# Editing a minibinder against a DUF2059 domain protein

Target, a DUF2059 domain-containing protein from Lysobacter psychrotolerans: MEGFIERNQQQSDSTKQKMRSIVSQVNFDDLAARLSDVYQKQVAESDVDRCISFIDSPLGQKFSAAVKTSEFMRDSGTFFRALDANEQRVIVSYMSGNCVLVNLPNRSEAMDVFDDYFSGLVCSHLYQIDRDAYAKLEREGHCQG

Starting minibinder, 64 residues: SLSGLVAYPFPDMLQAFFNGEDDDDDDDDDDEESEFQRIKNEQKREERKRSREKRRKDIIDALQ

The two are predicted to dock like this:
Amino acid sequence: MEGFIERNQQQSDSTKQKMRSIVSQVNFDDLAARLSDVYQKQVAESDVDRCISFIDSPLGQKFSAAVKTSEFMRDSGTFFRALDANEQRVIVSYMSGNCVLVNLPNRSEAMDVFDDYFSGLVCSHLYQIDRDAYAKLEREGHCQG
Amino acid sequence: SLSGLVAYPFPDMLQAFFNGEDDDDDDDDDDEESEFQRIKNEQKREERKRSREKRRKDIIDALQ
Repeated sequence: MEGFIERNQQQSDSTKQKMRSIVSQVNFDDLAARLSDVYQKQVAESDVDRCISFIDSPLGQKFSAAVKTSEFMRDSGTFFRALDANEQRVIVSYMSGNCVLVNLPNRSEAMDVFDDYFSGLVCSHLYQIDRDAYAKLEREGHCQG
Repeated sequence: SLSGLVAYPFPDMLQAFFNGEDDDDDDDDDDEESEFQRIKNEQKREERKRSREKRRKDIIDALQ
């Protein structure tokens, strides 16, 4: 096995701060709009209805609010440990079904949409605060729009 | 609304972006398509993986 570790190696505090700043700019409504076509192609309408029914439930609303917080993004376990046994059972059922993007039959299609969106955020952020990094990405064929 | 559906997997998608932990090459027995169609789909999947990894690597390098 090589001594080489993938790109998730130790990163400087400056690099981590840039990543946090970019992540803070995520607009989940915009991302959801982009992903709606993926759901329509891969998930039966009755399954979509079931997913929306969960999201509209009191537990689903509580979950939806939590997942948008920086605390949940940093440590999701605190939210789940606060749930009672019935709530945990319902959320586990939701997370293991096709309502969650990572469980879709063509997960790669959803990841392509996410990668395009997040790369766009990276590009717009670097254009504002680090033009050398932006130019490097543009030279590599990224950040063209 | 739909924002709840995408906000939950967002940390996992972000981790896959930076760490390359993508799960779309599972090892199950669902070869219901023709062999030609299966090979074609595998080639497309591999090209998408390569393209994603290159872009992710270039972004991480630029942030450092």

The site was mostly helical. The binder's first helix lay along a hydrophobic surface that included target F28, F63, L101, F114 and F118. Its second helix faced acidic target residues D112, D115, D116 and E140, then ended against a greasy patch around target V122 and L137.

All structures and changes in binding came from computation, not from measurement. Each mutant was built on the best design so far, called the parent sequence, and compared with it. Edited positions always belong to the binder.

## 1. Y8->R and L63->A

Y8->R with L63->A scored below the parent sequence, and both edits were dropped. Y8, in the first helix, had rested against target F63, V67, F72, M95 and V100. L63, ending the second, had touched target K18, M19, I22 and L126. The mutant could not be placed reliably, so its contacts were unknown. A charge among hydrophobic residues and a shortened leucine were both plausible costs.

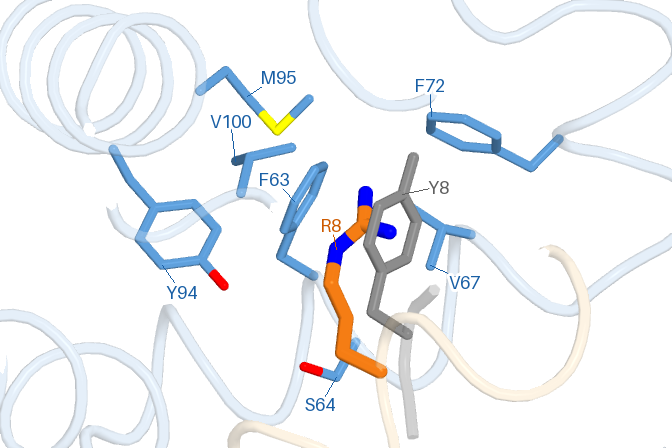
Y8->R near target F63, V67, M95 and V100, with the old side chain in gray, the new one in orange and target residues in blue. These views use one predicted model apiece and draw its polar contacts as dashes; the discussion ignores those that don't recur across predictions.

## 2. E21->D

The predicted effect of E21->D was neutral, and the parent sequence stayed. Neither acid made lasting contact with the target from this loop position, so shortening the side chain while keeping its charge probably disturbed little.

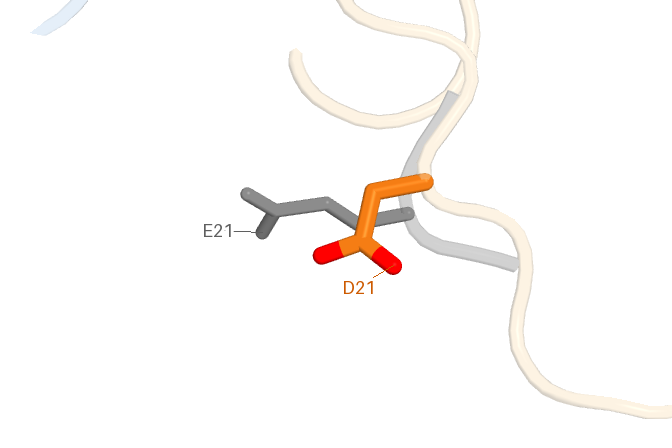
E21->D, with no target residue near enough to draw.

## 3. S3->G

S3->G scored about level with the parent sequence and was not kept. Early in the first helix, serine had touched target F28 and D29 and hydrogen-bonded to target K68. Glycine made a backbone hydrogen bond to D29 instead, which may have offset the missing side chain.

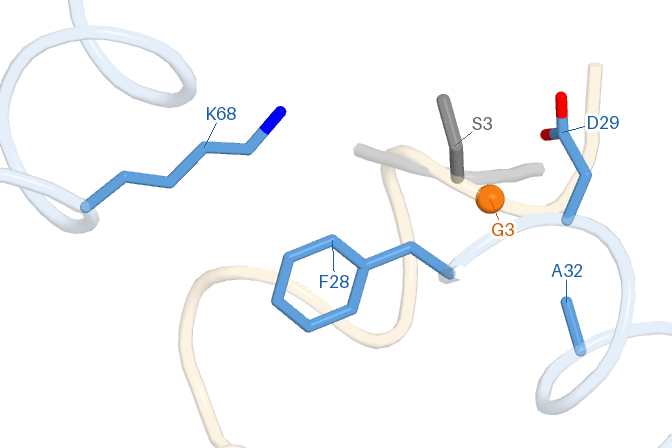
S3->G beside target F28, D29 and K68.

## 4. V6->A

V6->A made little predicted difference and was set aside. Valine had reached target F28, L31, A32, L35 and L101, whereas alanine met only L31 and A32. The contacts did not explain this tolerance, though alanine's greater preference for helices could have compensated.

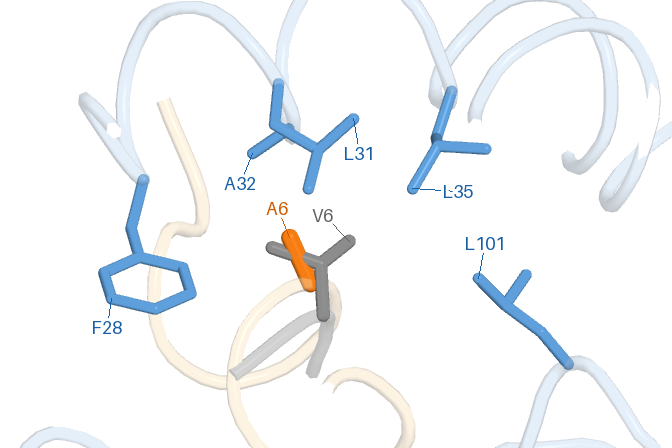
V6->A among target F28, L31, A32, L35 and L101.

## 5. G4->S and D58->K

Together, G4->S and D58->K scored on a par with the parent sequence, and neither went forward. Glycine in the first helix had only grazed the target, while serine touched target I55 and hydrogen-bonded to target S64. In the second helix, lysine turned an acid-acid encounter with target E140 into a salt bridge.

However, the hydrogen bond from position 58 to target H142 disappeared, as did binder K54's own bridge to E140. The gains and losses may have cancelled.

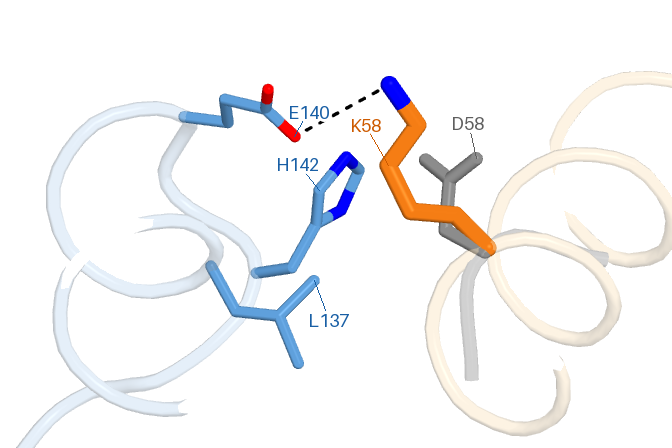
D58->K near target L137, E140 and H142.

## 6. M13->L

For M13->L the predicted effect was negligible, leaving the parent sequence in place. From the middle of the first helix, leucine met target L101, M111 and F114 just as methionine had, consistent with an exchange of similarly sized hydrophobic side chains.

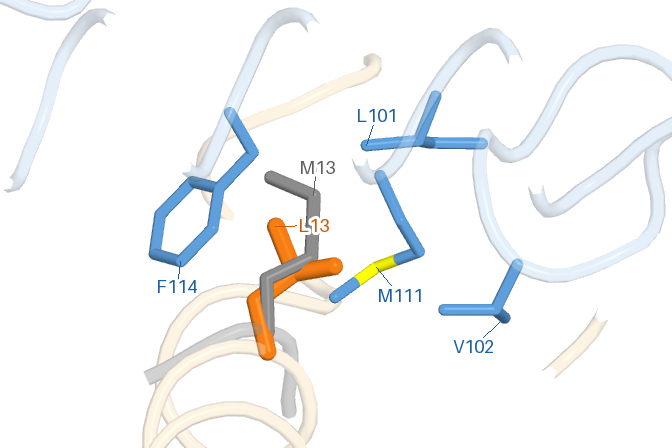
M13->L against target L101, M111 and F114.

## 7. R55->H

R55->H scored much like the parent sequence and was not adopted. Histidine in the second helix gave up arginine's salt bridge to target D116 and contact with target D115. It still hydrogen-bonded to target S119 and touched target H142, suggesting that this particular bridge was dispensable.

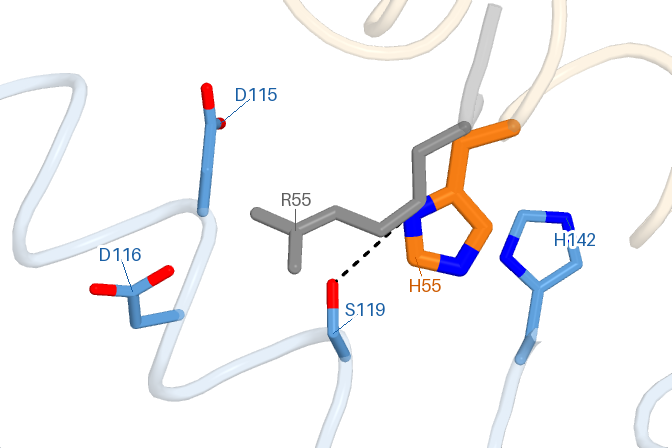
R55->H near target D115, D116, S119 and H142.

## 8. F10->Y

F10->Y scored above the parent sequence and replaced it. The ring, in the first helix, stayed against target V26, F28 and F114 and exchanged target V23 for M73. Elsewhere, binder F18 picked up V23, and binder D26 gained hydrogen bonds to the backbone of target R107 and S108.

Tyrosine keeps the aromatic face and adds a hydroxyl, but that hydroxyl had no evident hydrogen-bond partner here. The predicted gain may have come from a small resettling of the interface.

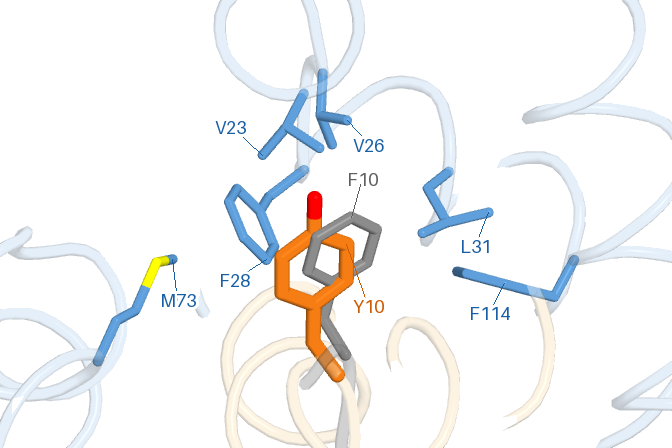
F10->Y among target V23, V26, F28, M73 and F114.

## 9. E42->R

The predicted effect of E42->R was positive, and it joined Y10 in the parent sequence. Neither residue at this second-helix position stayed in touch with the target, and the only gain was binder M13 meeting target L101. Direct contacts thus explained little. Reversing a charge on this acid-rich binder might have eased repulsion from the acidic target surface or steadied the helix.

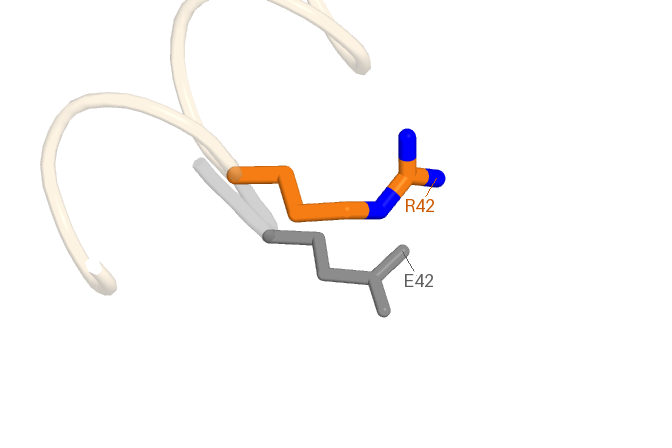
E42->R, with no target residue within drawing range.

## 10. Y8->F and D58->E

Y8->F with D58->E scored far below the parent sequence, so both were discarded. Without its hydroxyl, the ring at position 8 kept target F63 but moved from target M95 and V100 to F54, I55 and Y94. Glutamate retained the hydrogen bond to target H142 and remained near the like-charged target E140.

Binder I59 also lost target L137, and binder L63 lost target V122. The longer acid may have displaced the end of the second helix, but the pair did not isolate either edit.

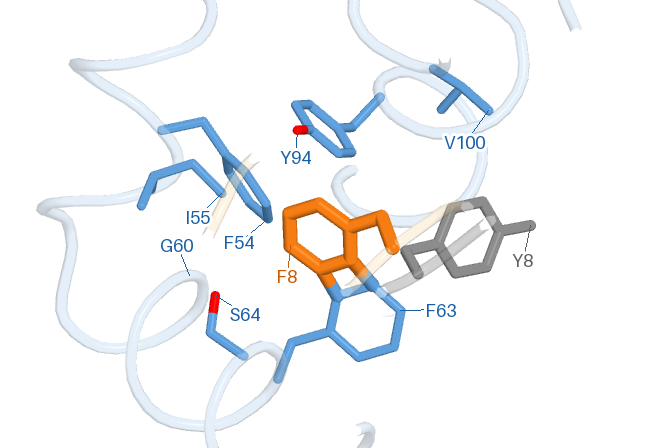
Y8->F near target F54, I55, F63 and Y94.

## 11. R48->K

R48->K had a negative predicted effect and was rejected. Both residues formed a salt bridge from the second helix to target D112, so the contacts did not account for the drop. Arginine's broad guanidinium group may engage a carboxylate better than lysine's single amine.

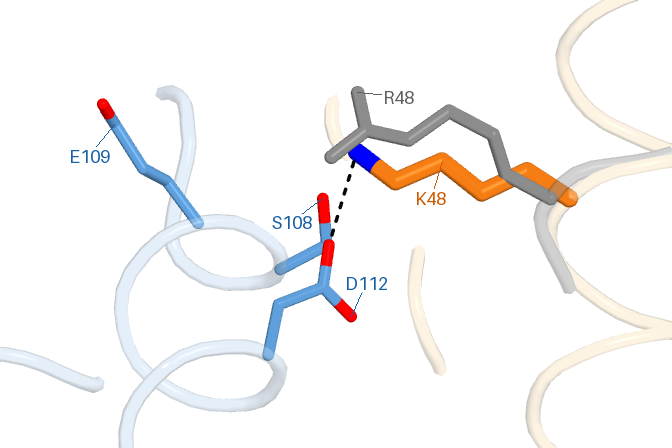
R48->K near target S108, E109 and D112.

## 12. L5->A

Mutant L5->A scored below the parent sequence, which kept its leucine. That first-helix side chain had nestled against target Y39, I55 and Y94, while alanine only brushed target Y94, C99 and V100. Neighboring binder S3 and Y8 also lost contacts. A methyl group was probably too small to fill this hydrophobic recess.

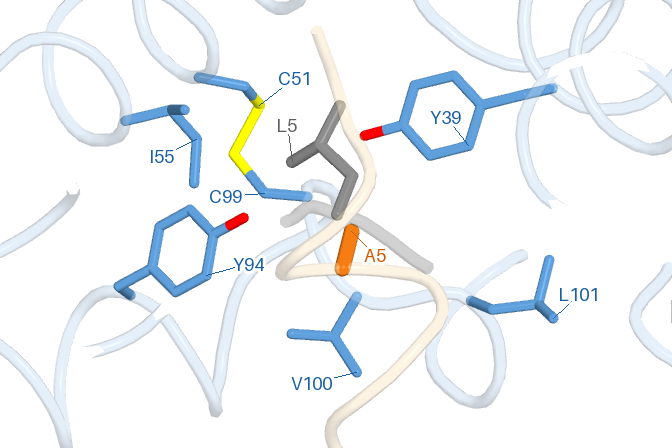
L5->A near target Y39, I55, Y94, C99 and V100.

## 13. Y8->F and F18->L

The predicted effect of Y8->F with F18->L was strongly negative, and neither was retained. F8 preserved tyrosine's contacts with target F63, M95 and V100 and added V67. At the far end of the first helix, F18 had spanned target F4, M19 and F118, but leucine reached only M19. Binder L14 lost target F4 too. The missing aromatic contacts made F18->L the likelier cause, though it was not tested alone.

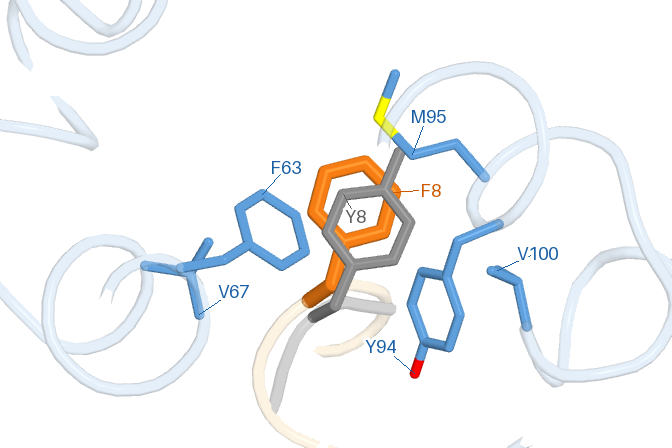
Y8->F near target F63, V67, M95 and V100.

## 14. D26->Q

D26->Q scored roughly the same as the parent sequence and went no further. The loop aspartate had hydrogen-bonded to target S108, including its backbone, while glutamine found no regular partner. Such bonds from a flexible loop probably contributed little, since water can replace them.

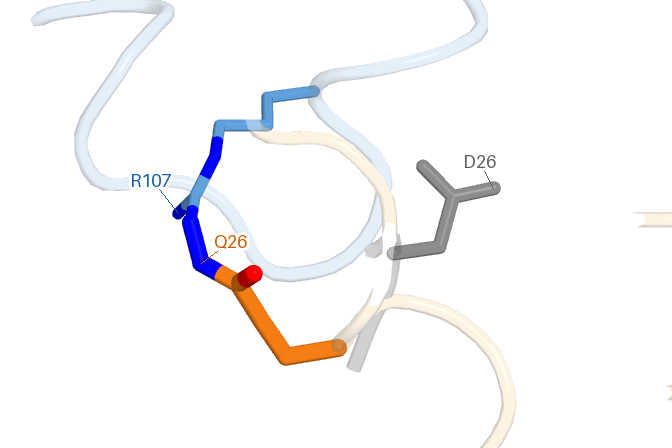
D26->Q near target R107, with the old binder overlaid on the new pose.

## 15. S3->A and F18->L

Combining S3->A with F18->L gave a negative predicted effect, and the parent sequence stood. Alanine still touched target F28 and D29 but lacked serine's hydrogen bond to D29. L18 again held target M19 while losing target F4 and F118, and binder L14 and Q15 also let go of F4. Since position 3 had tolerated glycine earlier, the repeated loss of the ring at 18 was the stronger suspect.

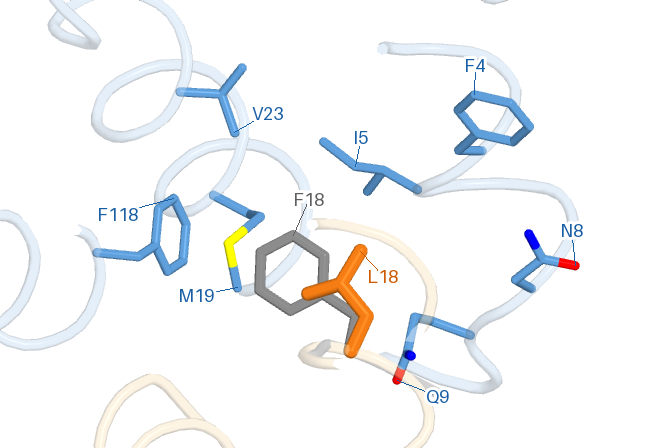
F18->L near target F4, M19 and F118.

## 16. M13->I and R52->K

M13->I with R52->K scored far below the parent sequence and was abandoned. Isoleucine kept target L101, M111 and F114 but lost V102. In the second helix, lysine kept the salt bridge to target D112 but lost arginine's contact with target D115.

These changes seemed small for so large a drop. Isoleucine branches next to the backbone and may have fitted less well than leucine had, while lysine may have repeated the weakness seen at position 48. Their shares could not be separated.

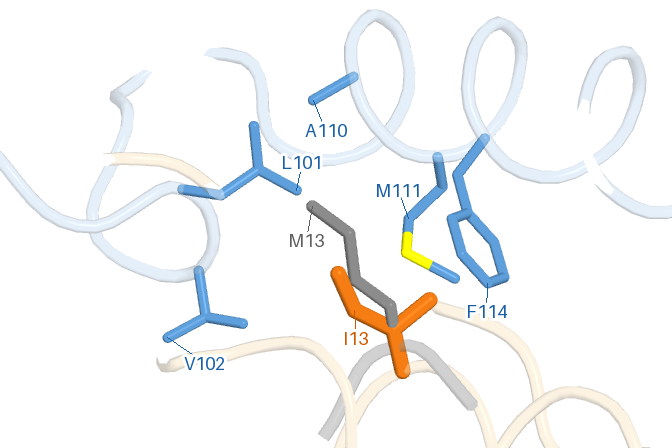
M13->I near target L101, V102, M111 and F114.

## 17. Y8->F and P9->E

Y8->F with P9->E scored above the parent sequence, and both edits were carried forward. Y8 had touched target F63, M95 and V100, whereas F8 met target I55, F63, S64, V67, Y94 and M95. P9 had lain against target V100 and V102; glutamate touched V100 and L101 and hydrogen-bonded to the L101 backbone. Binder Y10 also gained a hydrogen bond to the backbone of target V23.

Proline lacks the amide hydrogen a helix needs, so replacing it may have let the first helix seat better. Y8->F had also appeared in two much poorer mutants, so its value apparently depended on the accompanying edit, and neither change could be credited alone.

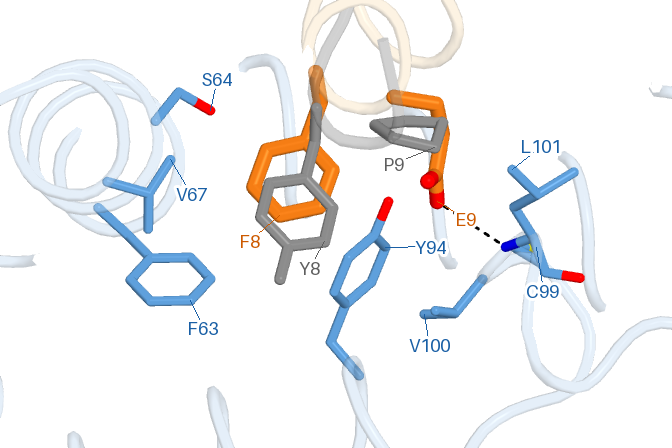
Y8->F and P9->E near target F63, V67, Y94, V100 and L101.

## What the target wanted

The best design carried Y8->F, P9->E, F10->Y and E42->R. It scored far above the starting minibinder and had a confidently predicted interface.

Final sequence: SLSGLVAFEYPDMLQAFFNGEDDDDDDDDDDEESEFQRIKNRQKREERKRSREKRRKDIIDALQ

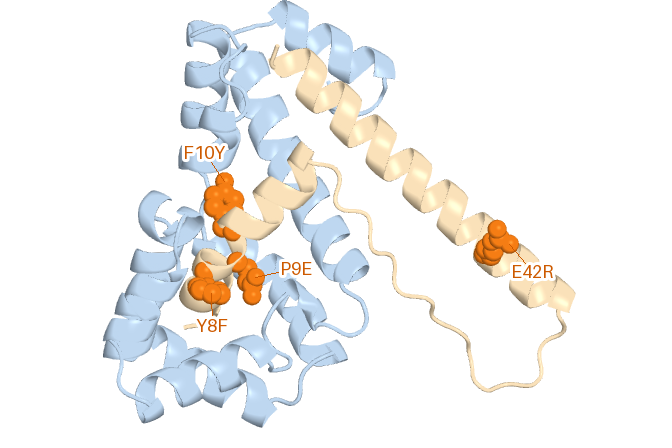
The final complex, with the target in pale blue, the binder in pale orange and side chains that differ from the start as orange spheres.

The predictions favored a first helix with large hydrophobic side chains: leucine at 5 near target Y39, an aromatic at 8 against target F63, tyrosine at 10 beside target F28 and F114, and phenylalanine at 18 against target F4 and F118. Phenylalanine at 8 was favored only alongside glutamate at 9. Methionine and leucine both suited position 13. Binder L14 and F17 completed this face, and binder I59 and L63 met target V122, but none was varied alone.

On the second helix, the predictions favored arginine at 48, and less certainly at 52, facing target D112, along with arginine at the non-contacting position 42. Binder positions 3, 6, 21, 26 and 55 each tolerated a lone substitution.

They argued against shrinking L5 or replacing R48 with lysine. With less certainty, because the edits came in pairs, they also disfavored leucine at 18, arginine at 8, alanine at 63, isoleucine at 13, lysine at 52 and glutamate at 58.